User: An arginine stands among the acidic residues of one helix in this target, a bacterial DUF4325 domain-containing protein. How does a 90-residue minibinder meet that site?

Target: MNKKPEIIINIYDYAGSFAENKDVARTIREKYLFPALKEGKHVILDYSKVDSTTQSFTHALISSAIKNFKEDFFNIVSFKSCTETVRDIIGIVTEYMQKHI

Starting binder: PSEEEKKAAAKEYKEGLRQRFKGDEITARQMLLASRAIHLMYKGLTPKELEEFVTEEGREDFLKNYAAMKANPGDPEVQERFLEALDRLI

Predicted starting complex, target first:
């Protein structure tokens, strides 16, 4: 495994192809996302093999991270291999958590 | 610009964003910028919002690129410049 100052979180490994379970989202957040953010590591949320998700899963996964880490979240978190549906949902949740221009 | 032109511009920009995001990795900041950009193309700026930004550095550059986006919403270079201008404000 090549060393990079980043953490890859494979959503499919925890949530399957339809990422909807809020308890799973909270587990990913608490065990992997928050620790990486506290250490300032870049985080890739990898949605390979995930066909769709829900707003409730996405909110459970990232909303408190956005609230607690603010600009750091936006500077060090990335999303990878998202289907159009997954990307649209992430965009909705992300915009909801931010102030307008 | 008419309401029809605003809606057409926003739709064309949203389509360009879908093509840009077809690739691999998109930062959370890019996701936020894209969502804000679509909102602005669709809804526009109210007079109050415009007034609030009159003293903000980068406002003039933002408005120039916003007008360019409304004129050529499907042009990738115009899209990129608009995103860069928006990024400097938020």
């Amino acid at each position: 495994m090549n060393k990079k100052p980043e953490i890859i979180i494979n959503i499919y490994d925890y949530a399957g192809s339809f990422a909807e379970n809020k308890d799973v989202a909270r587990t990913i957040r608490e065990k992997y996302l928050f620790p990486a953010l506290k250490e300032g590591k870049h985080v890739i949320l990898d949605y390979s093999k995930v066909d769709s998700t829900t707003q409730s899963f996405t909110h459970a996964l990232i909303s408190s991270a956005i609230k607690n880490f603010k600009e750091d979240f936006f500077n060090i978190v990335s999303f990878k291999s998202c289907t159009e549906t997954v990307r649209d949902i992430i965009g909705i949740v992300t915009e909801y958590m931010q102030k307008h221009i | 610009p008419s309401e029809e032109e605003k809606k057409a511009a926003a739709k064309e920009y949203k389509e360009g964003l879908r093509q840009r995001f077809k690739g691999d990795e998109i930062t959370a900041r890019q996701m936020l910028l894209a969502s804000r950009a679509i909102h602005l193309m669709y809804k526009g700026l109210t007079p109050k919002e415009l007034e609030e930004f009159v003293t903000e550095e980068g406002r003039e550059d933002f408005l120039k690129n916003y007008a360019a986006m409304k004129a050529n919403p499907g042009d990738p270079e115009v899209q990129e410049r608009f995103l860069e201008a928006l990024d400097r404000l938020i």

Advisor: The structures and outcomes here are computed by a model, plausible but untested. Binder Phe21 hydrogen-bonds through its backbone to that arginine, target Arg87. The binder's short strand pairs with the target's strand at Phe79, and its second helix runs from target Phe74 to Glu95.

User: What does S35Y do?

Advisor: It ranks about level with the start, which stays the current lead. Binder Ser35, in the second helix, hydrogen-bonds to target Glu95. Tyrosine bonds to Asp88 instead and lies against Gly91 and Glu95, apparently an even trade.

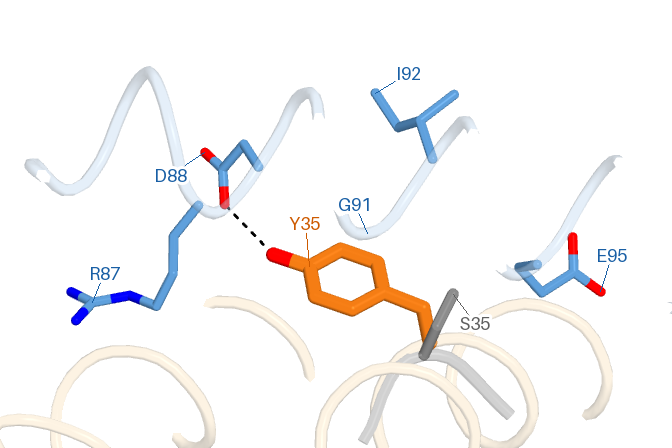
S35Y near target Asp88, Gly91 and Glu95, with the old side chain gray, the new one orange and target residues blue. Each close-up shows one of several predicted models, with close polar atoms joined by dashes; the text counts only contacts that most of the models share.

User: And F21M+M31L?

Advisor: The design ranks lower, with no reliable placement. Besides changing Phe21, it alters binder Met31, which nestles against target Phe79, Arg87, Ile90 and Gly91. Branched leucine may fit there less well than flexible methionine, but either substitution could be responsible.

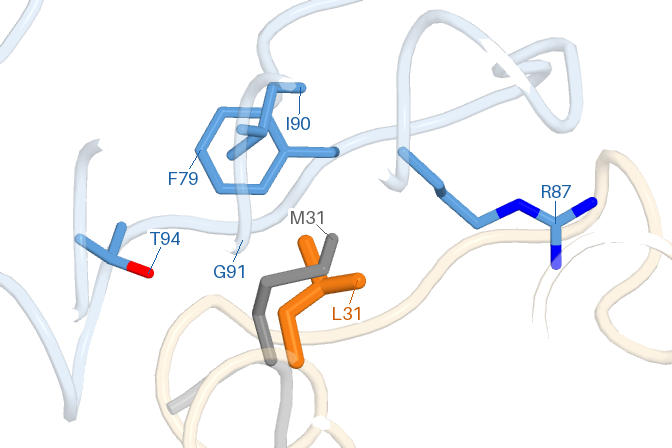
M31L beside target Phe79, Arg87, Ile90 and Gly91.

User: What about T27F, in the binder's strand?

Advisor: It is expected to reduce affinity. Thr27 only grazes target Val77 and Ser78, and with phenylalanine the docking becomes uncertain. Threonine suits strands, and a large ring may crowd this one.

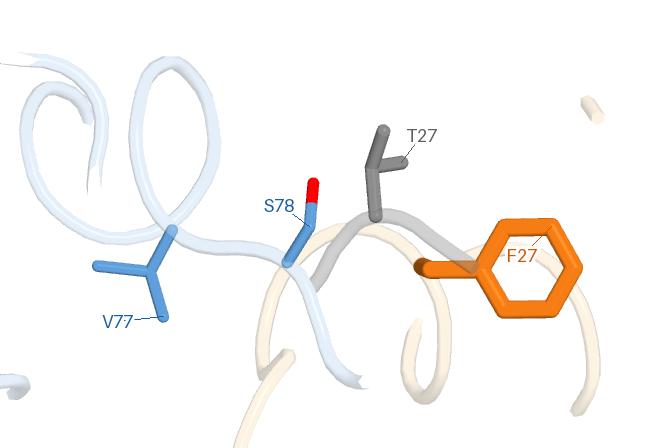
T27F laid onto the earlier pose, near target Val77 and Ser78.

User: How does R36H+H39R fare?

Advisor: This pair is expected to enhance affinity and becomes the current lead. In the second helix, the salt bridge to target Glu95 passes from binder Arg36 to Arg39, where histidine had hardly reached it. His36 hydrogen-bonds to Glu95 and Gln98. Surrounding Glu95 with partners plausibly outweighs placing Arg39 near the positive target Lys99, though neither substitution can be credited alone.

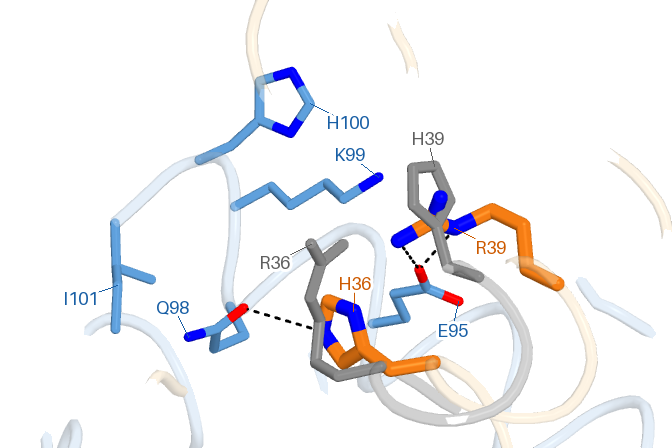
R36H+H39R with target Glu95, Gln98 and Lys99.

User: What happens with D61E+F82L?

Advisor: It ranks far lower than the current lead, and no dependable complex emerges. Binder Asp61 and Phe82, in the fourth and fifth helices, have no lasting contact with the target, so any effect is presumably on the binder's own fold.

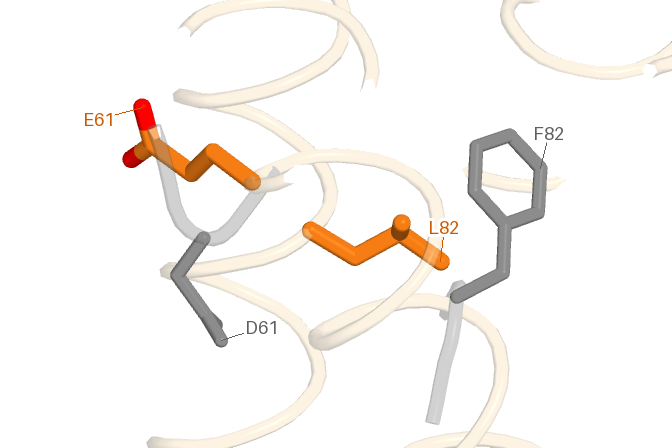
D61E+F82L, with no target residue close enough to draw.

User: And M69Y, in the fourth helix?

Advisor: That design ranks lower. Neither methionine nor tyrosine steadily touches the target here. Binder Arg18 ends up near target Arg87, and that repulsion may contribute.

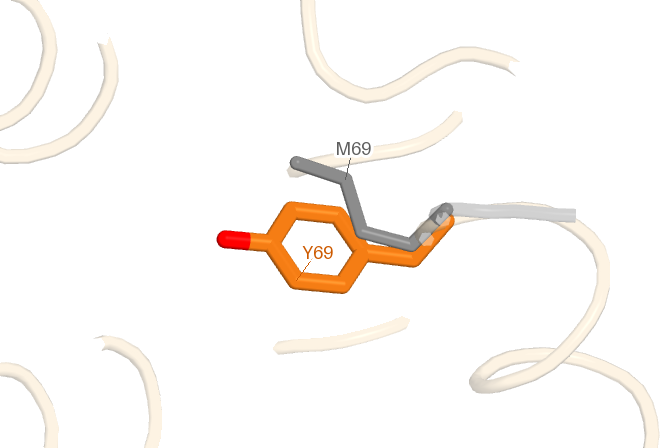
M69Y, with no target residue in drawing range.

User: What does F82L do alone?

Advisor: It is expected to reduce affinity, though less than when paired with D61E. The binder's position is again uncertain, and since Phe82 lies off the interface, the contacts offer no explanation.

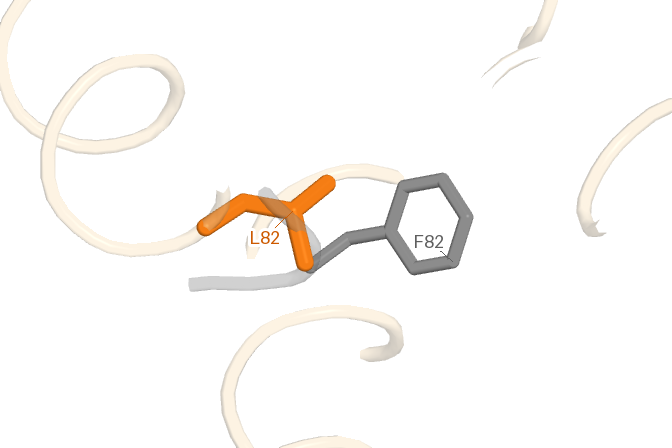
F82L, with no target residue near enough to show.

User: How about I26E+E49P?

Advisor: A large drop in rank follows, and the model cannot settle on a pose. Binder Ile26 pairs backbone to backbone with target Phe79, while Glu49, in the third helix, just brushes Lys99. Glutamate favors strands less than isoleucine does, and proline can disrupt a helix, so either could be the cause.

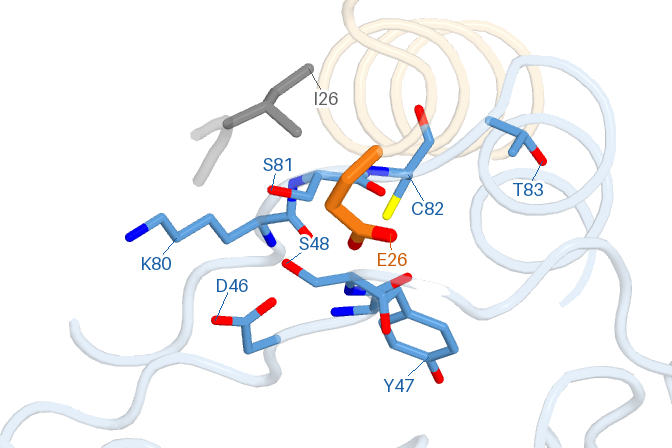
I26E laid onto the earlier pose, near target Lys80, Ser81 and Cys82.

User: What comes of R29A?

Advisor: It is expected to reduce affinity sharply. Binder Arg29, early in the second helix, rests on target Phe74 and shares a backbone hydrogen bond with it. The alanine design has no trustworthy placement. Alanine could still make that bond, so the long side chain covering the ring is probably what matters.

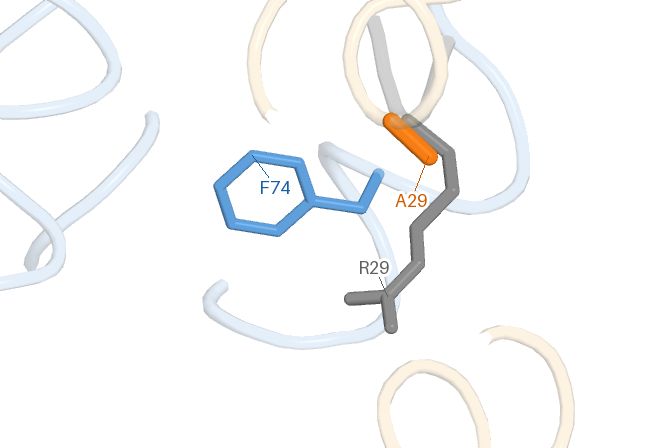
R29A next to target Phe74.

User: And I26W?

Advisor: This ranks lower. Tryptophan keeps the backbone bond to target Phe79 and leans on Arg87. However, binder His36 loses its hydrogen bond to Glu95, and binder Arg18 nears Arg87. The bulky ring may shift the binder, at a cost its new contacts do not repay.

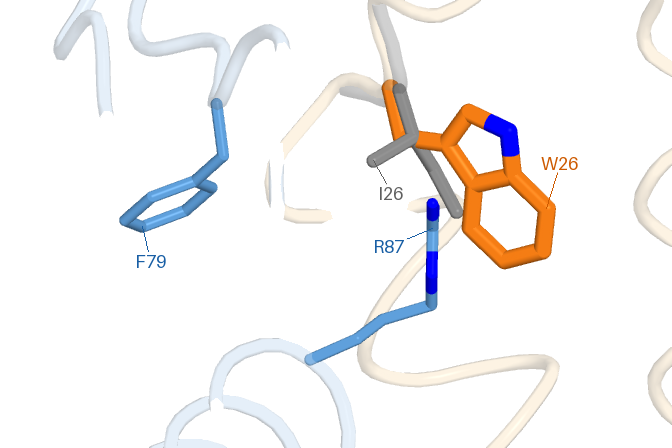
I26W with target Phe79 and Arg87.

User: What about L45E, in a binder loop?

Advisor: It is expected to enhance affinity greatly, and it joins R36H+H39R in the current lead. Neither leucine nor glutamate holds a contact with the target, but the first helix changes partners. Binder Lys14 and Arg18 give up salt bridges to target Glu84, and Lys14 another to Asp88. Binder Arg20 now pairs with Glu84 and bonds through its backbone to Arg87. The benefit seems indirect, perhaps from reseating that helix.

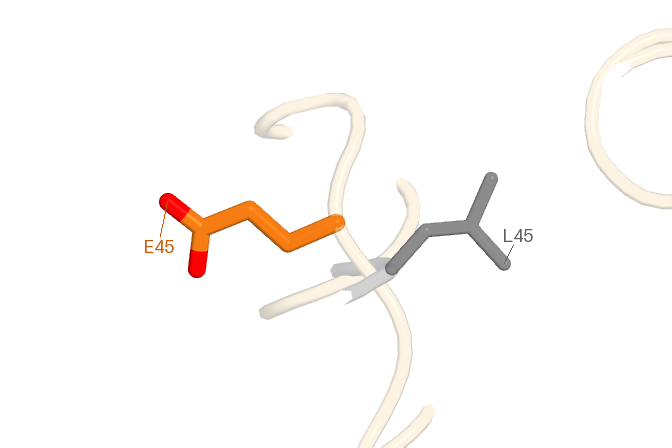
L45E, with the old binder laid onto the new pose and no target residue close enough to draw.

User: How does M69Y do in this background?

Advisor: Its rank is essentially unchanged from the current lead's, so it is not kept. Binder Met69 now rests against target Glu84, and tyrosine does the same, adding no evident advantage.

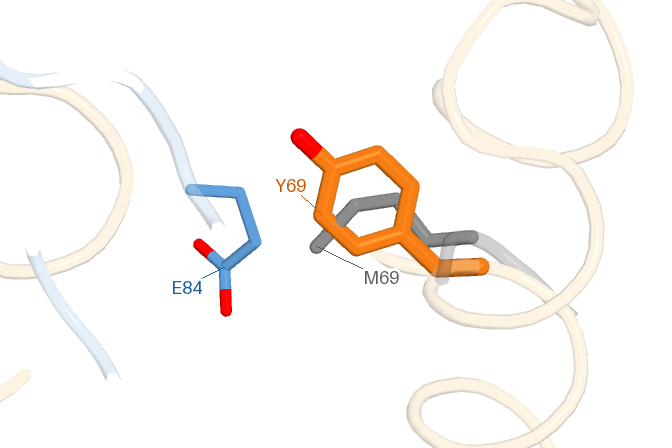
M69Y beside target Glu84.

User: And Q19I+G23E?

Advisor: The pair ranks far lower. Binder Gln19, in the first helix, only skims target Arg87, while Gly23 in the following loop bonds to it through the backbone. Neither replacement keeps a contact, and binder Ile26 and Ala28 lose their packing against Arg87 and Val77. The loop may need a backbone shape that glycine adopts easily, but the two effects cannot be separated.

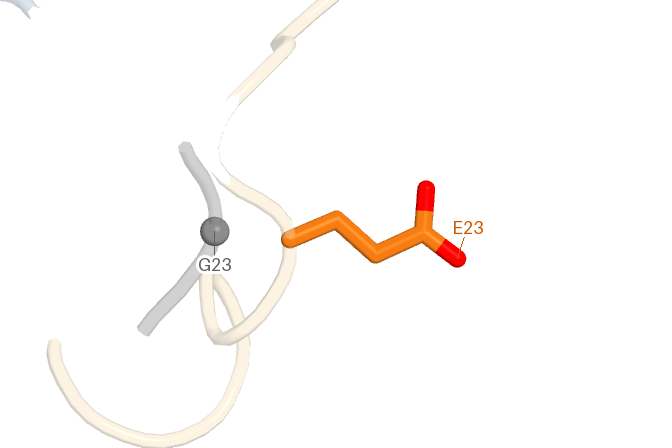
G23E, with no target residue in drawing range.

User: What does S35Y do on the current lead?

Advisor: Here it is expected to reduce affinity substantially. Binder Ser35 now hydrogen-bonds to both target Glu95 and the backbone of Gly91. Tyrosine lies across Gly91, Ile92 and Glu95 with neither bond, and binder Asp24 loses a bond to the Ser81 backbone. The earlier tyrosine found a substitute bond at Asp88 and this one does not, which may explain the difference.

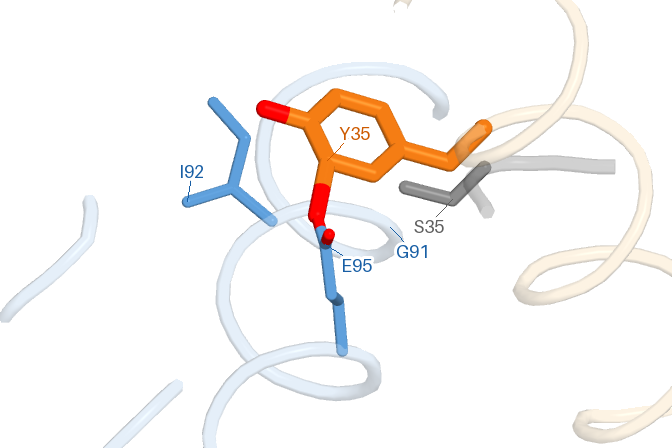
S35Y against target Gly91, Ile92 and Glu95.

User: What about R20G?

Advisor: It ranks much lower. Glycine retains the backbone bond to target Arg87 but gives up the packing against it and the salt bridge to Glu84. Binder Tyr66 also loses its bond to Glu84, and a new bridge from binder Lys70 to Asp88 apparently cannot compensate. Glycine may loosen the first helix too.

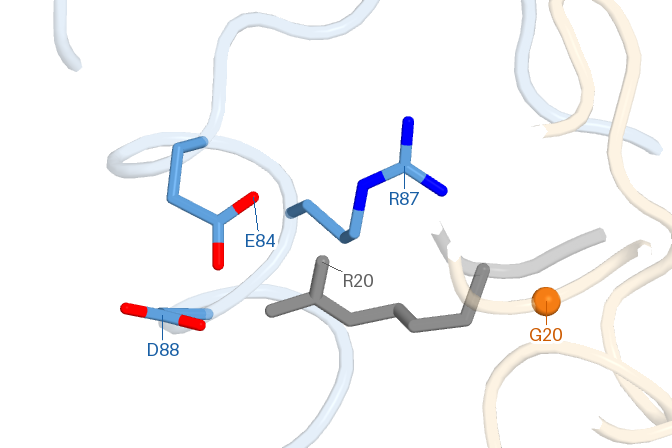
R20G near target Glu84, Arg87 and Asp88.

User: And F82L in this background?

Advisor: No real change in affinity is expected, and the current lead stands. Position 82 remains off the interface. At target Arg87, binder Gln19 gains a backbone bond while Ile26 loses its packing. The contacts do not show why leucine is tolerated here and not earlier.

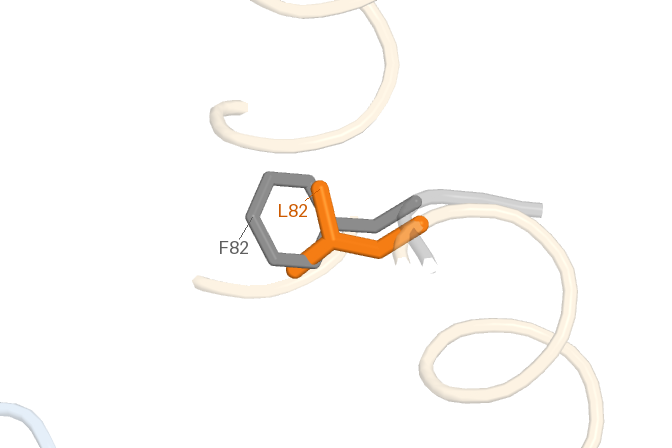
F82L, with no target residue near enough to show.

User: Which design is best overall, and what does this target want?

Advisor: R36H+H39R+L45E ranks far higher than the start, with a confidently modelled interface.

Final binder: PSEEEKKAAAKEYKEGLRQRFKGDEITARQMLLASHAIRLMYKGETPKELEEFVTEEGREDFLKNYAAMKANPGDPEVQERFLEALDRLI

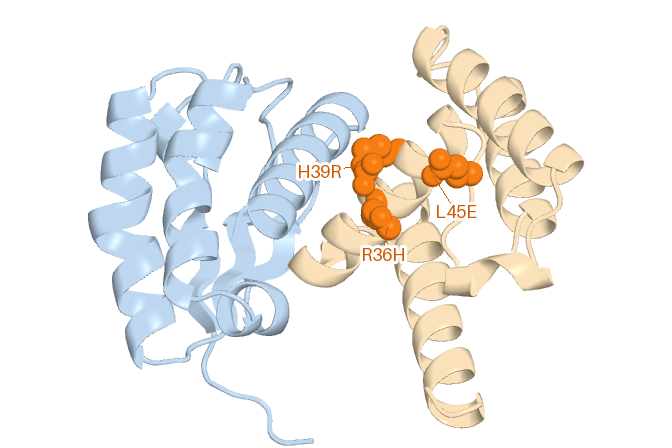
The final complex, with the target pale blue, the binder pale orange and side chains that differ from the start as orange spheres.

The predictions favor a binder whose backbone at Asp24, Ile26 and Ala28 pairs with target Ser81, Phe79 and Val77. Nonpolar binder Ala28, Met31 and Leu32 cover the patch around target Phe74, Ile90 and Thr94. Binder Arg29 supplies a long side chain over Phe74 and a charge for Glu71.

Target Glu84 is best served by binder Arg20, and Arg87 by the backbone at Arg20 and Gly23. Target Glu95 favors small, polar Ser35, with His36 and positive Arg39 alongside. Away from the interface, Glu45 is preferred to leucine.

The predictions disfavor large rings at binder positions 26 and 27, or at 35 once serine makes both its bonds, and they disfavor trimming Arg20 or Arg29. Changing Gly23 or Met31 looks risky, though each is altered only as part of a pair.